Nanobody design against the lipoprotein carrier LolA

The site on LolA, the outer membrane lipoprotein carrier protein from Alphaproteobacteria, posed a problem of mixed chemistry. Acidic and basic side chains shared the surface with nonpolar ones and exposed backbone, so a binder had to cover hydrocarbon while supplying partners for the polar groups it took out of water. The binder was a 121-residue nanobody. All structures and outcomes described here were computed, and none was measured in an experiment.

Target sequence: MLARERCSFKMRIFRTLSAPFRGMLAAGLISFLVPAQLAAQSADETKLIARAEQAITDLITLKAKFIQVSSDGSLGEGRVYFRRPHQLRLDYENPATLSIVTSSVWVYVDDKIDKFVQALPVSETPFVPLLSETVSFRSQDVKTSASFEDGIVSVRLDKDTGEGAGRLLLEFDANSWQLRRWVITDALGITTTVTLQNPVYGEKLANRLFKVPSYQN

Starting nanobody: QVQLVESGGGLVQAGGSLRLSCAASGFTFSKAVVHWYRQAPGKEREWVAAINTGTGSTHYADSVKGRFTISRDNAKNTVYLQMNSLKPEDTAVYYCNVDVFSPGGPNKDYWGQGTQVTVSA

The predicted pose of the binder on its target:
Amino acid sequence: MLARERCSFKMRIFRTLSAPFRGMLAAGLISFLVPAQLAAQSADETKLIARAEQAITDLITLKAKFIQVSSDGSLGEGRVYFRRPHQLRLDYENPATLSIVTSSVWVYVDDKIDKFVQALPVSETPFVPLLSETVSFRSQDVKTSASFEDGIVSVRLDKDTGEGAGRLLLEFDANSWQLRRWVITDALGITTTVTLQNPVYGEKLANRLFKVPSYQN
Amino acid sequence: QVQLVESGGGLVQAGGSLRLSCAASGFTFSKAVVHWYRQAPGKEREWVAAINTGTGSTHYADSVKGRFTISRDNAKNTVYLQMNSLKPEDTAVYYCNVDVFSPGGPNKDYWGQGTQVTVSA
């Protein structure tokens, strides 16, 4: 049985992964007939998005340390393991309270304190763009934008409502096109920033890292 | 059944070149990642390079980057390791390894028997 205090960090991640994004307050009718200008995606922005899709497609494996900071002040650290396609593992450490392991269909949240596993569909998470066999940052219910500043390419994916609503920001080094950071914004506006440290690419990762965790009841 | 056969090893002087081959069978070649590893006597096995056989994407260990090139020929189900500017430190048994993609489950992992590379001073 979950207790709120023992699941605080896990619930924030779970809420981010599955919480719907509430629509913004609709702009009131302005008395003038001039419509608001919609930002058109430039040719340069389209090229940045496509190159970022290619950078994720080009991943084979990634392992790194990570530092996590949430806008509510909570901190986390640990190790991330990514083996494309479909397989991501996050191990939270110091203390070891939580692991997240994915398959092609499921995200498994392993509560190491209470020793139980929750599962939710990958399709309800912000991780779909990183995990899918075919990488696309564009879909019917996702607004995508990109920018380049100070050697960093940022790609933002906004999903309006429904399953997996929220915002994902991906940051790439513009020279190497290595993924450096991601930011998830949940429906309550709480951001969680994960920064990769000392990334290692291409090495084989052990299958045991991606085993579905289980506990006896 | 999955088979991986390495070939192309031998004795070469420092500064020389060799091309290793990893001939593969028994799985869908384009749905895998192939790695090269090496193991020198008395040392732990060391990762060298990787290629995704479907996308063609590659990665290299820092110790070989710029000198070694991994490539594939999907028509022949073969992965190559072109090794240039060889050093005595490159002396090892070279192994190919494959991670075969498995829908809905963990990848299946297979190793070849290895091929000896010896680089003399």

Residues are numbered sequentially along each chain, not by an antibody scheme. In the starting model, the nanobody's second binding loop, CDR2, lay against target Thr57, Asp58 and Ile60, while CDR3 reached target Arg83, Pro85 and Asn207. Side chains from CDR1, CDR3 and the framework surrounded target Lys204. Each variant was made from the current lead, initially this nanobody, and compared with it.

1. With aspartate in place of Gly104 in CDR3, the modelled interface improved. Glycine had only grazed target Ser104, whereas aspartate formed a hydrogen bond to it, a plausible source of the gain. Binder Pro106 also gained contact with target Lys211, and binder Asp109 a hydrogen bond to target Asn207. This variant became the current lead.

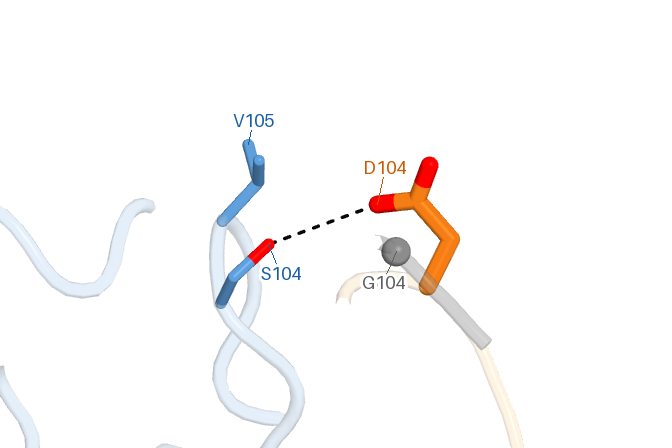
Aspartate in place of binder Gly104, with the old residue gray, the new one orange, and target Ser104 and Val105 blue. Each close-up shows one of several predicted models, with close polar atoms joined by dashes; only those that persist from model to model count as bonds in the text.

2. Threonine in place of Ser102 in CDR3 left predicted binding about the same. Serine had made marginal contact with target Gln87, and threonine had no stable partner, so little seemed to be at stake. The mutation was not kept.

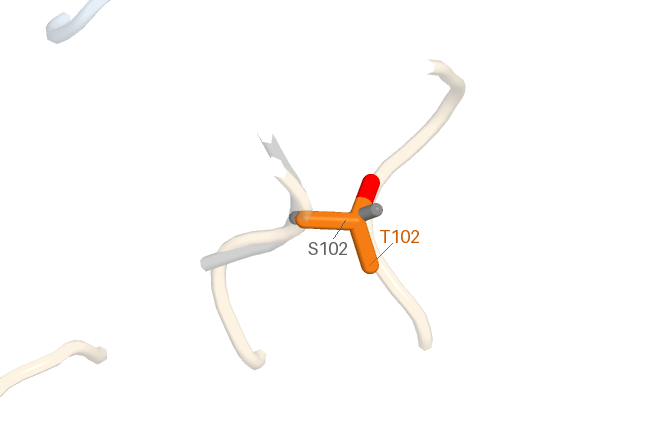
Threonine in place of binder Ser102, with no target residue near enough to draw.

3. Asparagine in place of Ser57 in CDR2 had a strongly negative predicted effect. Serine had rested against target Asp58 and hydrogen-bonded to it, but the variant could not be placed reliably on the target. An amide can also donate hydrogen bonds, so its greater size or different geometry may have been the obstacle. The current lead stayed.

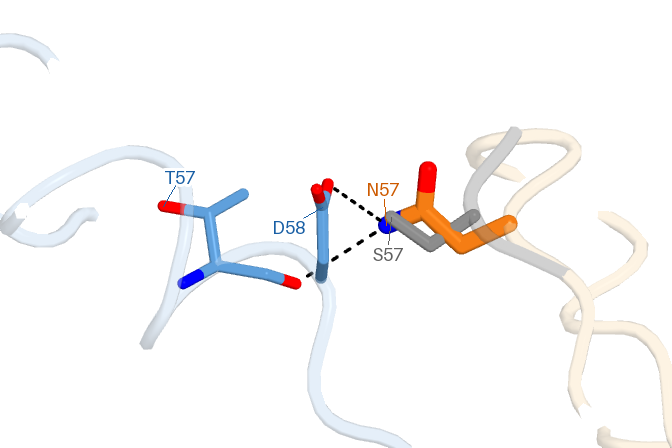
Asparagine in place of binder Ser57, beside target Thr57 and Asp58.

4. A variant with threonine in place of Ser57 and glycine in place of Asp104 was predicted to bind far worse and was dropped. The old residues had hydrogen-bonded to target Asp58 and Ser104, respectively, and no dependable binding arrangement remained. Because the starting design had formed an interface with Gly104, suspicion fell mainly on threonine, whose extra methyl group may have crowded the Asp58 contact.

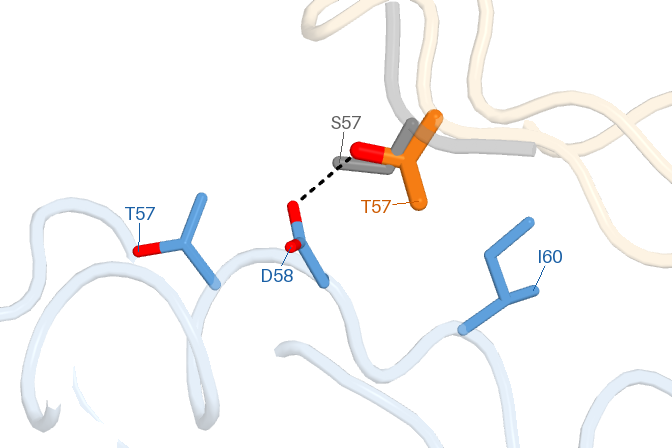
Threonine in place of binder Ser57, near target Thr57, Asp58 and Ile60.

5. The modelled interface deteriorated sharply with lysine in place of Ser57. A positive charge might have complemented target Asp58, yet the model gave no trustworthy complex. The long, flexible chain probably could not reproduce the close hydrogen bond of serine, which was retained.

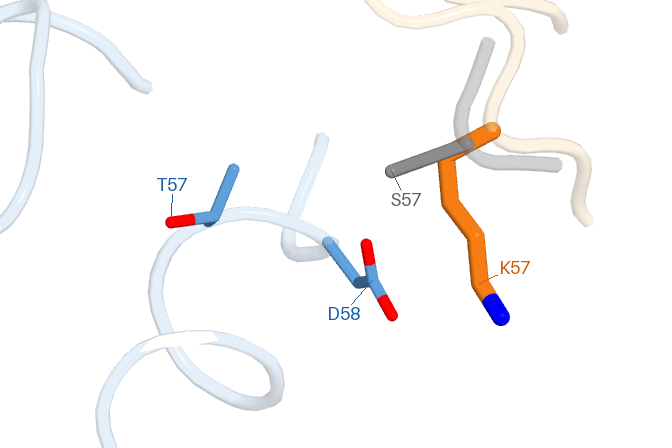
Lysine in place of binder Ser57, with target Thr57 and Asp58.

6. Alanine in place of Pro103 in CDR3 had an essentially neutral predicted effect. Both residues hydrogen-bonded to target Ser104 through their own backbone, which would explain why the proline ring seemed dispensable. The current lead kept proline.

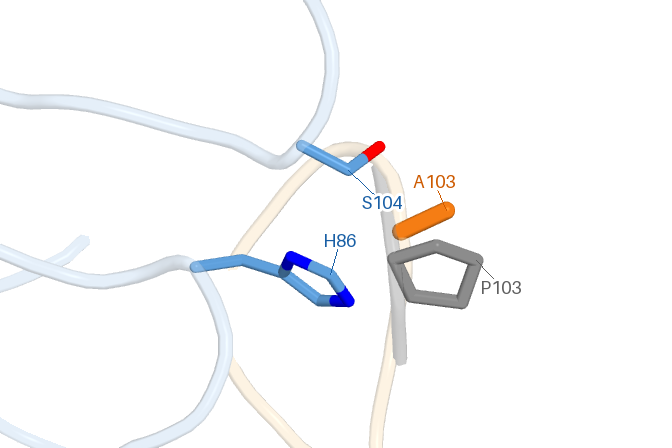
Alanine in place of binder Pro103, near target His86 and Ser104.

7. With tyrosine in place of His35 in CDR1, the nanobody was predicted to bind far better. Histidine had lain against target Lys204, and tyrosine covered both that residue and target Glu203. New hydrogen bonds also joined binder Trp47 to the backbone of target Gly202 and binder Asn97 to target Lys204. The larger ring may have filled space along this target loop and seated its neighbors more favorably. This variant, which also carried Asp104, became the current lead.

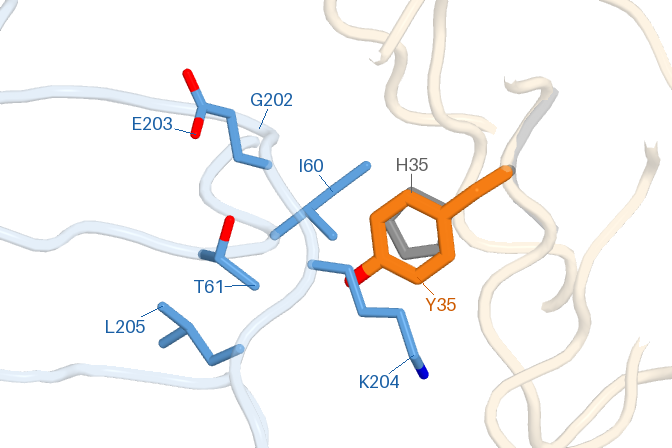
Tyrosine in place of binder His35, among target residues including Ile60, Gly202, Glu203 and Lys204.

8. Alanine in place of Pro103, now tried alongside Tyr35, made no appreciable difference to predicted binding. Alanine preserved proline's backbone hydrogen bond to target Ser104 and added one to that residue's backbone. The extra contact brought no evident benefit, and the mutation was set aside.

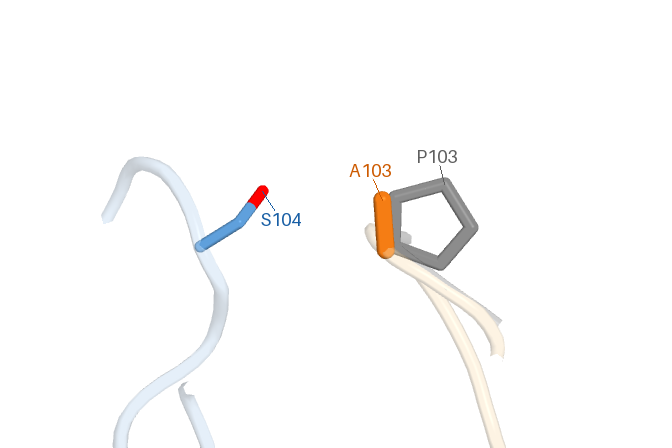
Alanine in place of binder Pro103, beside target Ser104.

9. For tyrosine in place of Asp99 in CDR3, the predicted effect was large and negative. In the current lead, aspartate formed salt bridges with target Arg83 and Lys204, whereas the variant had no credible position on the target. Removing the countercharge between these basic residues, inserting a bulky ring, or both could have been responsible. Aspartate stayed.

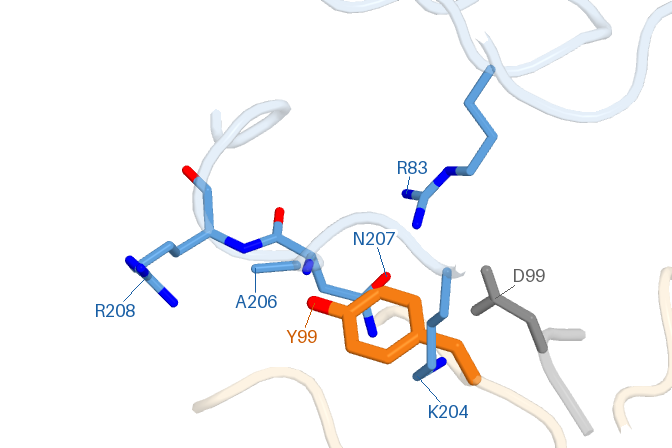
Tyrosine in place of binder Asp99, overlaid on the earlier design's pose near target Arg83, Lys204 and Asn207.

10. Leucine in place of Val33 in CDR1, together with arginine in place of Ser57, made the modelled interface deteriorate greatly. Leucine kept valine's contact with target Ile60 and also reached target Arg83, while arginine exchanged serine's hydrogen bond to target Asp58 for a salt bridge. Binder Ala50 met target Ile60, but binder Thr55 lost target Thr57. The larger side chains may have distorted the fit despite their added contacts, though neither could be blamed separately. Both were discarded.

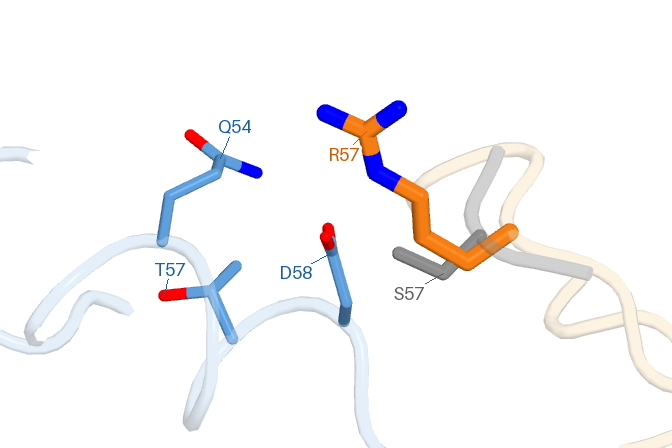
Arginine in place of binder Ser57, with target Gln54, Thr57 and Asp58.

11. Predicted binding held steady when threonine in place of Ser102 was tried on the current lead with Tyr35. As before, serine's glancing contact with target Gln87 disappeared at no apparent cost. The variant was not adopted.

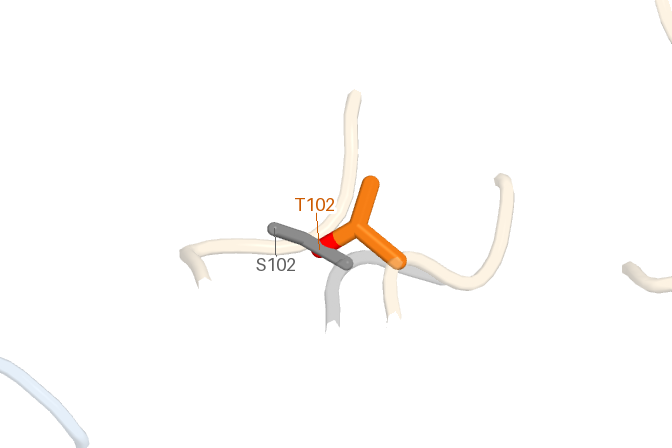
Threonine in place of binder Ser102, with no target residue within drawing range.

12. Leucine in place of Ile51 in CDR2 left the modelled interface about as good as before. Each isomer only brushed target Ile60, so moving the side chain's branch probably altered little that the target encountered. Isoleucine remained.

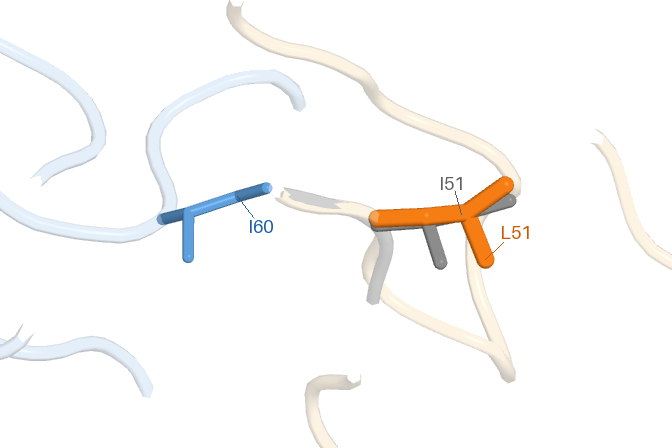
Leucine in place of binder Ile51, near target Ile60.

13. With isoleucine in place of Phe101 in CDR3, the nanobody was predicted to bind about equally well. Both side chains sat against target Pro85, suggesting that nonpolar bulk was enough here without an aromatic ring. The current lead was unchanged.

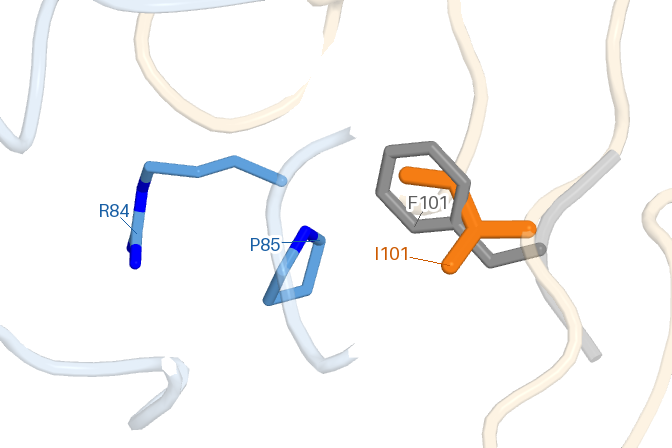
Isoleucine in place of binder Phe101, beside target Arg84 and Pro85.

14. Leucine in place of His59 in CDR2 was predicted to make binding far worse. Histidine had hydrogen-bonded to the backbone of target Asp58 while nestling against target Ile60, Tyr201 and Gly202. The variant's placement was too uncertain to interpret, but leucine's side chain offered neither a hydrogen bond donor nor a flat ring, and either loss could have mattered. Histidine was kept.

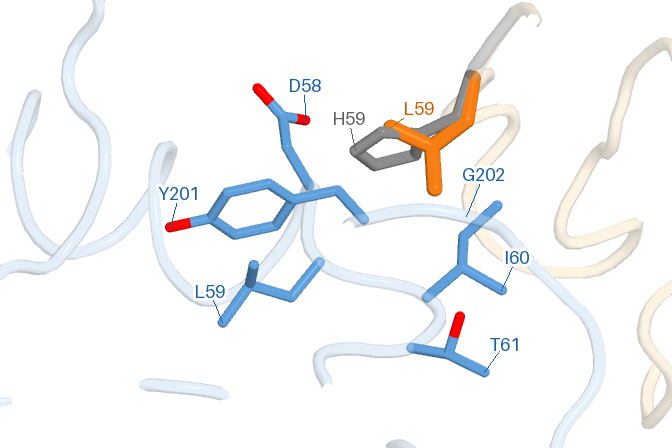
Leucine in place of binder His59, overlaid on the earlier design's pose near target Asp58, Ile60, Tyr201 and Gly202.

15. Serine in place of Thr53 in CDR2, combined with threonine in place of Ser102, had a positive predicted effect. Position 53 had no lasting target contact before or after, and position 102 lost its faint one with target Gln87. Elsewhere, binder Phe101 spread onto target His86 and Gln87, and binder Trp111 regained contact with target Lys204. Binder Lys31 lost its salt bridge to target Glu133, and the backbones of binder Pro103 and Gly105 lost hydrogen bonds to target Ser104 and Gln87. Thr102 alone had been neutral, which implicated Ser53 or the combination, though these mixed contact changes did not clearly explain the gain. Both mutations entered the current lead.

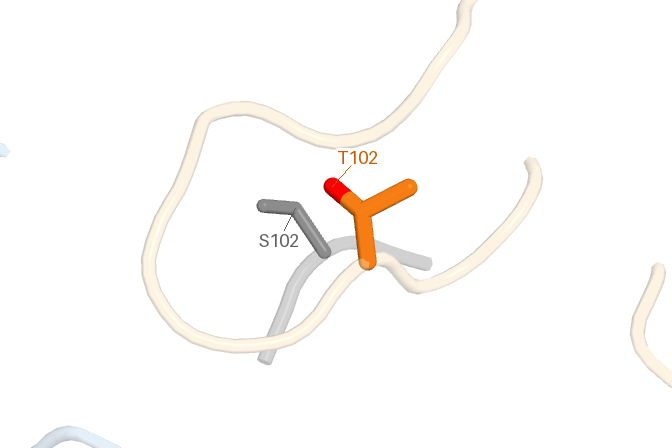
Threonine in place of binder Ser102, with no target residue close enough to appear.

16. With phenylalanine in place of Thr55 in CDR2, the modelled interface deteriorated. Threonine had leaned on target Thr57, but the ring found no consistent partner. The hydrogen bond from binder Ser57 moved from the side chain of target Asp58 to its backbone, binder Asn52 bonded to the backbone of target Thr57, and binder Ala50 touched target Gly202. The bulky residue appeared to shift CDR2 into a less favorable position, and it was not carried forward.

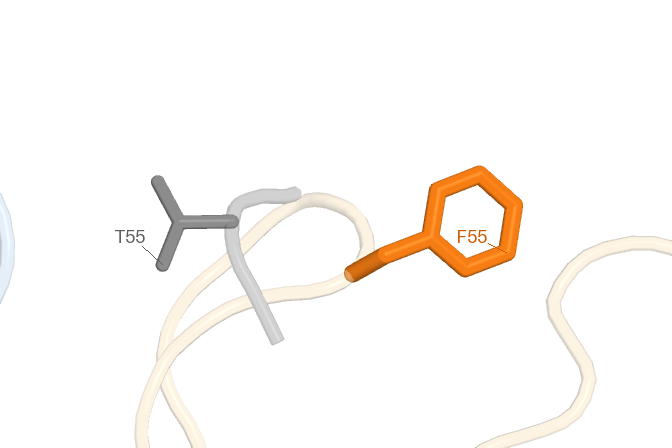
Phenylalanine in place of binder Thr55, with the old binder overlaid on the new pose and no target residue near enough to draw.

The best design overall was variant 15, which differed from the start by Tyr35, Ser53, Thr102 and Asp104. It was predicted to bind far better than the starting nanobody, and its interface was modelled with confidence.

Final nanobody: QVQLVESGGGLVQAGGSLRLSCAASGFTFSKAVVYWYRQAPGKEREWVAAINSGTGSTHYADSVKGRFTISRDNAKNTVYLQMNSLKPEDTAVYYCNVDVFTPDGPNKDYWGQGTQVTVSA

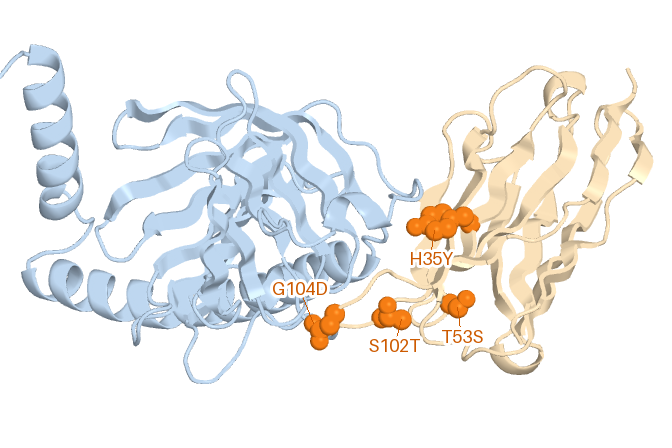
The whole final complex, with LolA pale blue, the nanobody pale orange, and side chains that differ from the start as orange spheres.

The predictions favored a binder that enclosed the target loop from Gly202 to Lys204 with aromatic side chains, here Tyr35, Tyr37, Trp47 and Trp111. They also favored polar partners for the basic residues: in the final model, binder Asn97 and Asp109 engaged target Lys204, and binder Asp99 paired with target Arg83. Nonpolar side chains at binder positions 33 and 101 covered target Ile60 and Pro85. Aspartate was preferred to glycine at binder position 104, although its hydrogen bond was not among the final contacts, and binder Ser53 with Thr102 seemed to help indirectly.

Around target Asp58, the predictions favored a small hydroxyl side chain at binder position 57 and a hydrogen-bonding ring at 59, as serine and histidine supplied. They argued against enlarging binder Ser57, even to offer a complementary charge, and against phenylalanine at 55, leucine at 59, or a bulky neutral ring in place of the acid at 99.